The binder covers a helical face of the ABM domain-containing protein from an Acidimicrobiales bacterium, along with the adjoining loops and a pocket lined partly by strands. It is an 85-residue minibinder that lays helices 2, 3 and 4 against this surface and tucks its C-terminus into the pocket.

Target sequence: MTVTITIAFEAGEGCRDELVDAMIGVIPDTQAFEGCENIRFVESVDQPGSLLLVEDWASIEHYQRYKAWRAESGTSVLSKGLVKGTPETQVFNPLL

Starting binder: NKKDGEPIDEKEFNYYANEFISILQKLKKELKENGYSAKYRKKFFDTYSDFSRFMREKFGLKGVVLFVNEVEKKDPEAYQLLSAQ

The two are predicted to dock like this:
């Protein structure tokens, strides 16, 4: 069953441009991963540096394999210290 | 070692998963005590990556998937701090 993943995160002070560039640089690898169907990367209109990834995956198992790959390869952008606080990841079932 | 199509020895898996999660929880505490600084975020995530690689080598792809799931189940806060992209 298809799932939608959201990851909300805040850029560290002075880090917005570097974080955005780094994320754009790794998204093609995510898009190519088995089961990735769509990714949108967006920024809050009212709060620069408040960022959101919205991803559609063929199943939760496909997303879990992707996460395992990022974990073992050590290639997560969010680990680079360019964010402040804790990212928030949520998983949704489609209603449409 | 044995790979993706083979059964995982649950006792051996649980031994390593529990040990690794215990260590990650100590590193999470250290991270919080040091203000979530970039240095301690990197230490936390690099250790998680090393453990994940170990689980892949030891138990195959299924092993690393199960390990990541076990982190989320046992410590949701640590899991959110380690959210991948």
């Amino acid at each position: 069953m298809t799932v939608t993943i959201t990851i909300a995160f805040e850029a560290g002070e002075g880090c917005r441009d570097e974080l955005v560039d780094a994320m754009i640089g790794v998204i093609p690898d995510t898009q190519a991963f088995e089961g990735c169907e769509n990714i949108r990367f967006v920024e809050s209109v009212d709060q620069p540096g408040s960022l959101l990834l919205v991803e559609d995956w063929a199943s939760i198992e496909h997303y879990q394999r992707y996460k395992a790959w990022r974990a073992e390869s050590g290639t997560s952008v969010l680990s680079k210290g360019l964010v402040k606080g804790t990212p928030e990841t949520q998983v949704f079932n489609p209603l449409l | 070692n044995k790979k993706d199509g083979e059964p995982i020895d649950e006792k051996e898996f649980n031994y390593y998963a529990n040990e690794f999660i215990s260590i990650l929880q100590k590193l999470k505490k250290e991270l919080k005590e040091n203000g979530y600084s970039a240095k301690y975020r990197k230490k936390f995530f690099d250790t998680y990556s090393d453990f994940s690689r170990f689980m892949r080598e030891k138990f195959g792809l299924k092993g690393v998937v199960l390990f990541v799931n076990e982190v989320e189940k046992k410590d949701p806060e640590a899991y959110q701090l380690l959210s991948a992209q």

All structures, gains, losses and neutral effects described here are computed estimates, not measurements.

## Design 1: R41A

R41A, in helix 2, is predicted to boost binding greatly. The arginine hydrogen-bonds to the backbone of target G85, whereas alanine rests against target S79. Binder Y36 now reaches target G85, and binder F45 trades target G74 for L78. Removing the long side chain probably lets the helix settle more closely. This becomes the working design.

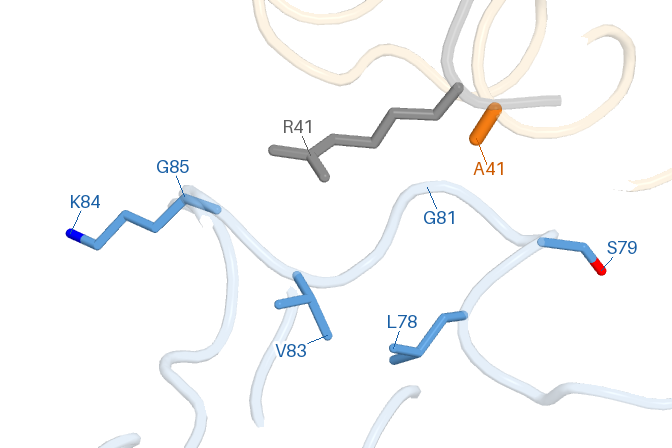
R41A near target S79 and G85, with the old side chain gray, the new one orange and target residues blue. Dashes in these pictures mark polar contacts in a single prediction; some don't hold up in repeat predictions, and the text doesn't count them.

## Design 2: R53Q and R56F

With R53Q and R56F in helix 2, the modelled interaction gets weaker. Both arginines grip target E72, R53 through a hydrogen bond to its backbone and R56 through a salt bridge. Their replacements only graze it, likely leaving the acid without a good partner. Neither is kept.

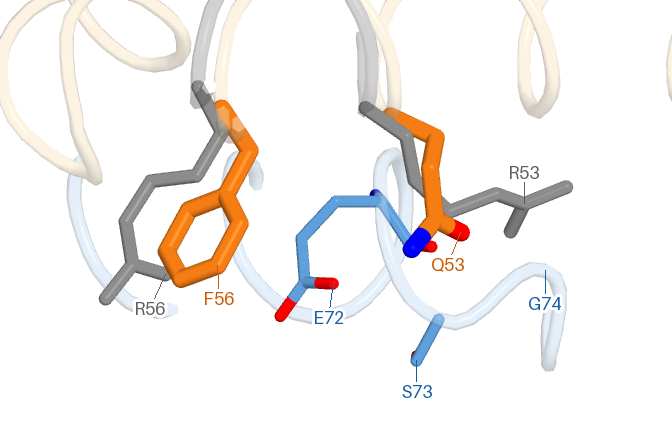
R53Q and R56F beside target E72, S73 and G74.

## Design 3: R56H and Q85Y

R56H and Q85Y together leave predicted binding unchanged. Histidine replaces the salt bridge to target E72 with a hydrogen bond. At the C-terminus, tyrosine keeps glutamine's hydrogen bonds to target T30 and E55 and adds contact with target I7 and V26. The fuller pocket brings no net benefit in this pairing, so the working design stands.

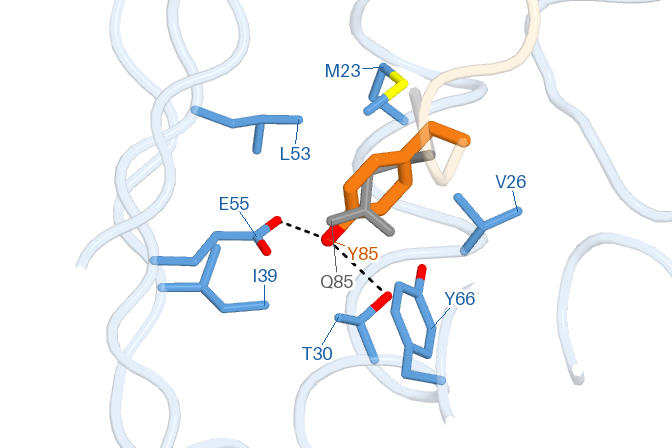
Q85Y among target M23, V26, T30, L53 and E55.

## Design 4: V65I and S83N

The combination of V65I and S83N is predicted to be advantageous. In helix 3, isoleucine extends valine's contact with target R65 to Q64, and binder L61 also meets R65. Position 83, in helix 4, only brushes target Y63 and K67 before and after. The added packing may help, but neither mutation can be credited alone. Both are carried forward.

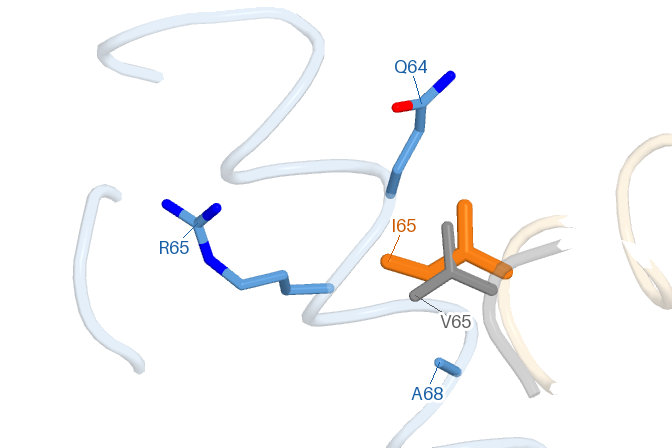
V65I beside target Q64, R65 and A68.

## Design 5: R53G and Q85R

R53G with Q85R sharply reduces predicted binding. Glycine gives up the hydrogen bond to the backbone of target E72 and may destabilize helix 2. The new arginine touches target M23, as glutamine does, and forms a salt bridge with target E55, though burying its charge could be costly. Either mutation could be responsible, and both are dropped.

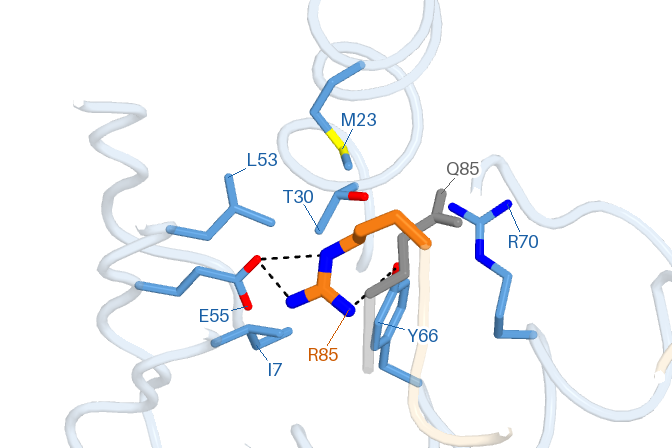
Q85R among target M23, L53, E55 and Y66.

## Design 6: F45H and V68I

Predicted binding improves with F45H and V68I. In helix 2, histidine retains phenylalanine's contacts with target L78 and S79 but leaves S76, while binder K42 gains a backbone hydrogen bond with S79. In helix 3, valine scarcely reaches target A71, whereas isoleucine lies against target K67 and A68, plausibly filling a gap. Both join the working design.

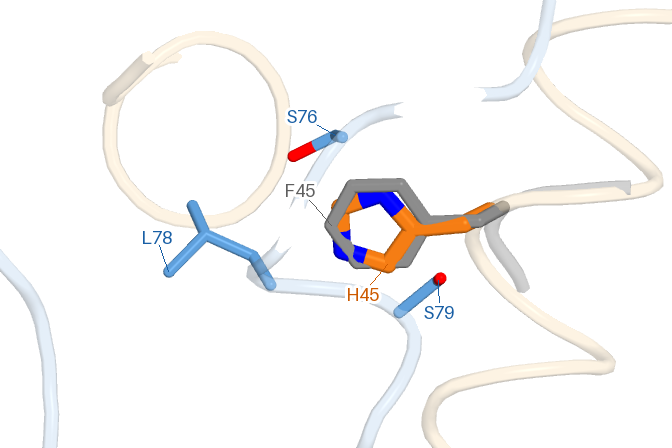
F45H beside target S76, L78 and S79.

## Design 7: Q80L and A84W

Q80L plus A84W is predicted to be damaging. Leucine in helix 4 cannot make glutamine's hydrogen bonds to target T89. In the tail, alanine touches target P87, while tryptophan also reaches hydrophobic target residues including I7, F9 and L53. The lost hydrogen bonds may outweigh that burial, or the ring may crowd the pocket. The pair is set aside.

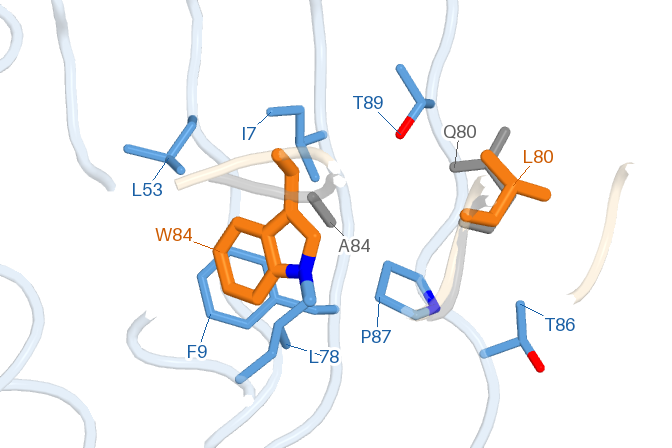
A84W and Q80L with target I7, F9, L53, P87 and T89.

## Design 8: H45A

H45A is predicted to diminish binding. Alanine still touches target S79 but falls short of L78, and the backbone hydrogen bond between binder K42 and target S79 disappears. A larger side chain seems to help seat this stretch of the target, so H45 stays.

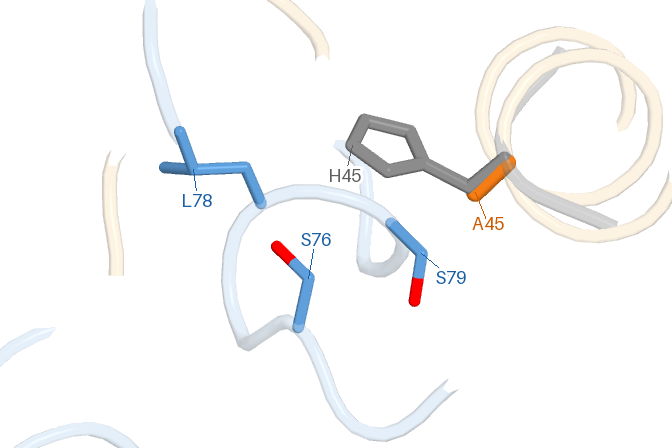
H45A next to target S76, L78 and S79.

## Design 9: Y36I and S49V

Y36I and S49V are predicted to be tolerated. Binder loop position 36 shifts from target G85 to G12 and K84. In helix 2, valine exchanges serine's hydrogen bond to the backbone of target A71 for contact with target G74. These trades appear to balance, and neither is adopted.

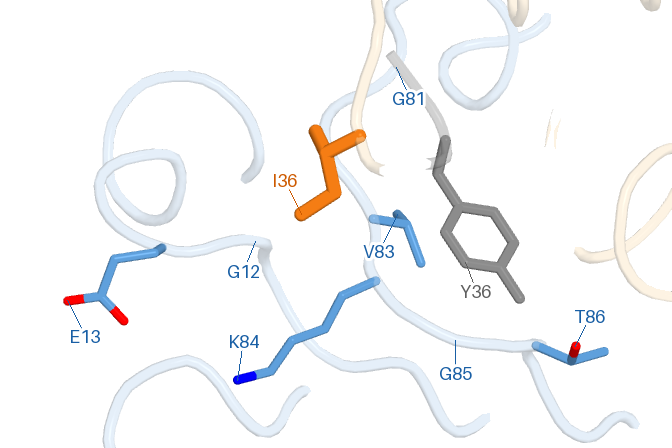
Y36I near target G12, K84 and G85.

## Design 10: A38Y

After A38Y in helix 2, the modelled interaction is about as strong as before. Alanine skims target S79, K80 and G81, and tyrosine leans on K80. Contact with a flexible lysine at the rim probably adds little. The working design keeps A38.

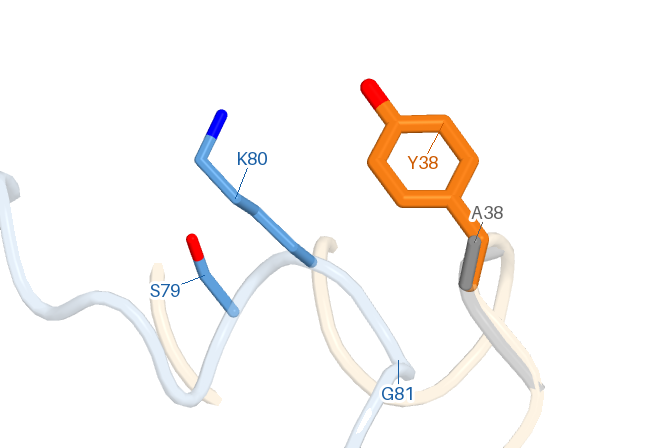
A38Y beside target S79, K80 and G81.

## Design 11: S49A and N69F

S49A with N69F has a neutral effect on predicted binding. Alanine loses the hydrogen bond to target A71, again suggesting that this bond is dispensable. In helix 3, asparagine hardly meets target Q64, and phenylalanine finds no lasting partner. Neither is retained.

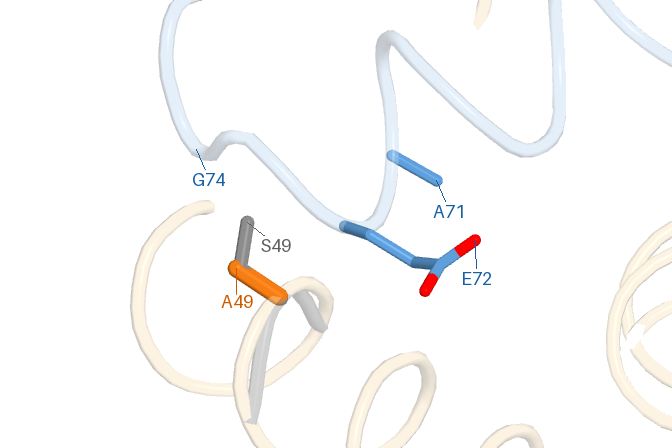
S49A near target A71, E72 and G74.

## Design 12: Y79F

Predicted binding is unchanged by Y79F in helix 4. Tyrosine hydrogen-bonds to target K67, while phenylalanine packs against the same lysine. The hydroxyl therefore seems optional when the ring is present, though Y79 remains in the working design.

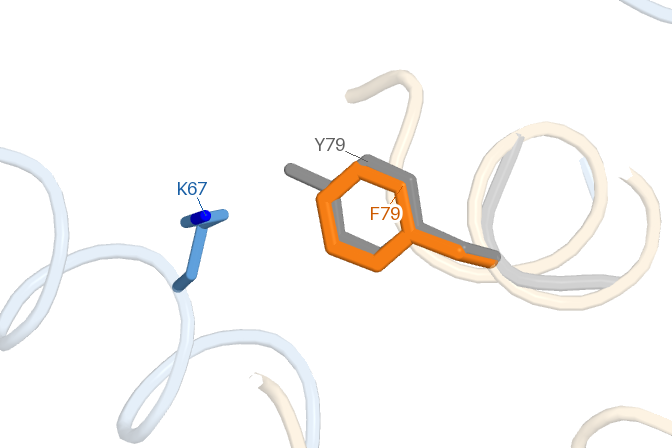
Y79F beside target K67.

## Design 13: H45M and Y79D

With H45M and Y79D, the modelled interaction gets much weaker. Methionine touches target G74, S76 and S79 but misses L78, and binder K42 loses its backbone bond to S79, as with H45A. Aspartate replaces tyrosine's hydrogen bond to target K67 with a salt bridge, yet losing the ring may disturb the binder's own packing. Their effects cannot be separated, and both are discarded.

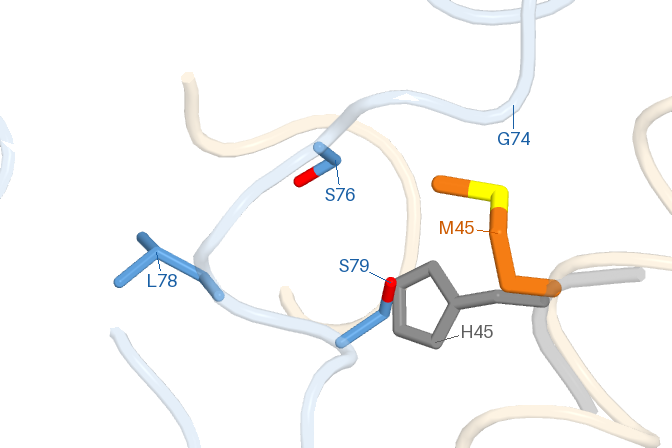
H45M with target G74, S76, L78 and S79.

## Design 14: H45F

The reversion H45F is predicted to be tolerated. Phenylalanine keeps histidine's contacts with target L78 and S79 and adds S76. Either ring appears to serve, which points to V68I as the likely source of the gain in design 6. H45 is left in place.

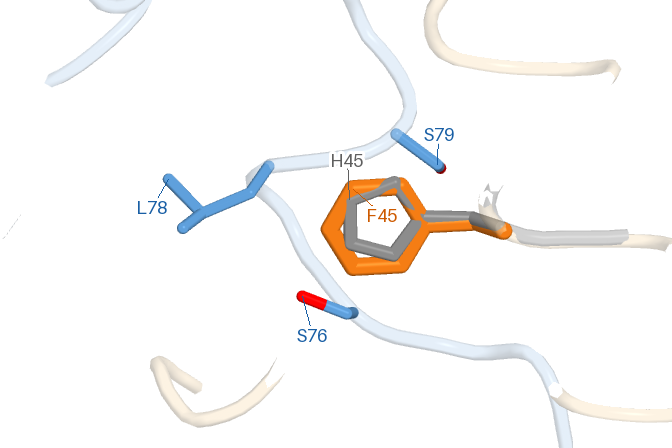
H45F alongside target S76, L78 and S79.

## Design 15: Y36H and I65V

Y36H and I65V leave predicted binding about level. Histidine covers target G85 as tyrosine does, and valine preserves the contact with target Q64. This hints that S83N matters in design 4, although its faint contacts there do not explain why. The working design is unaltered.

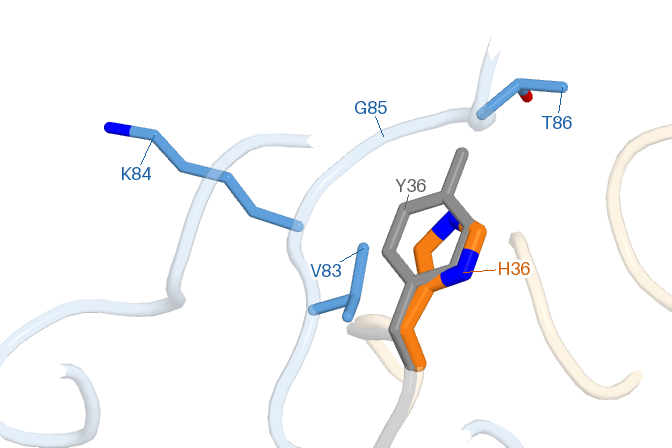
Y36H near target K84, G85 and T86.

## Design 16: R56A and L82N

Predicted binding is reduced by R56A and L82N. Alanine still touches target E72 but cannot form the salt bridge. Position 82, in helix 4, makes only glancing contacts, with target S76 before and A71 and L78 after. The lost charge pair is a plausible cause, though asparagine may also weaken the helix. Neither is carried forward.

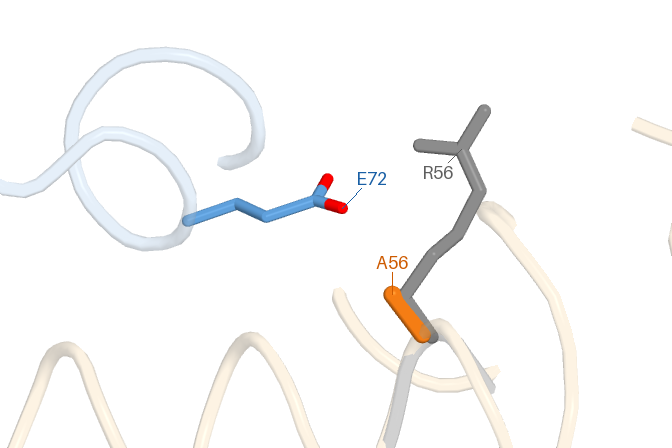
R56A beside target E72.

## What the predictions favor

The best overall is design 6, which carries R41A, F45H, V65I, V68I and S83N and has greatly improved predicted binding over the start.

Final binder: NKKDGEPIDEKEFNYYANEFISILQKLKKELKENGYSAKYAKKFHDTYSDFSRFMREKFGLKGVILFINEVEKKDPEAYQLLNAQ

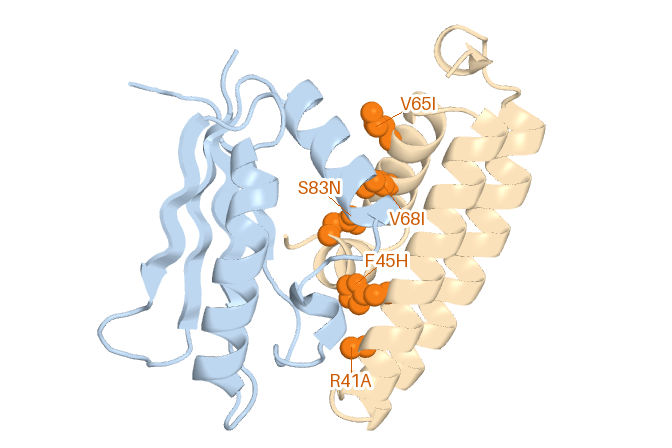
The whole final complex, with the target pale blue, the binder pale orange and side chains that differ from the start as orange spheres.

On binder helix 2, the predictions favor a small residue at 41, the clearest single gain, and a histidine or phenylalanine ring at 45 against target L78 and S79. They also favor arginines at 53 and 56 around target E72, with histidine apparently acceptable at 56, although this evidence comes from paired mutations.

Elsewhere on the binder, they support isoleucine at 68 against target K67 and A68, an aromatic residue at 79, glutamine at 80 for hydrogen bonds to target T89 and, tentatively, asparagine at 83. Glutamine or tyrosine at 85 suits the partly polar pocket. Binder positions 36, 38, 49, 65 and 69 accept the alternatives tried.

The predictions argue against removing the ring at 45 or depriving target E72 of its polar partners. With less certainty, they also disfavor aspartate at 79, tryptophan at 84 and arginine at 85: each adds a salt bridge or more packing, yet each appears in a design with weaker predicted binding.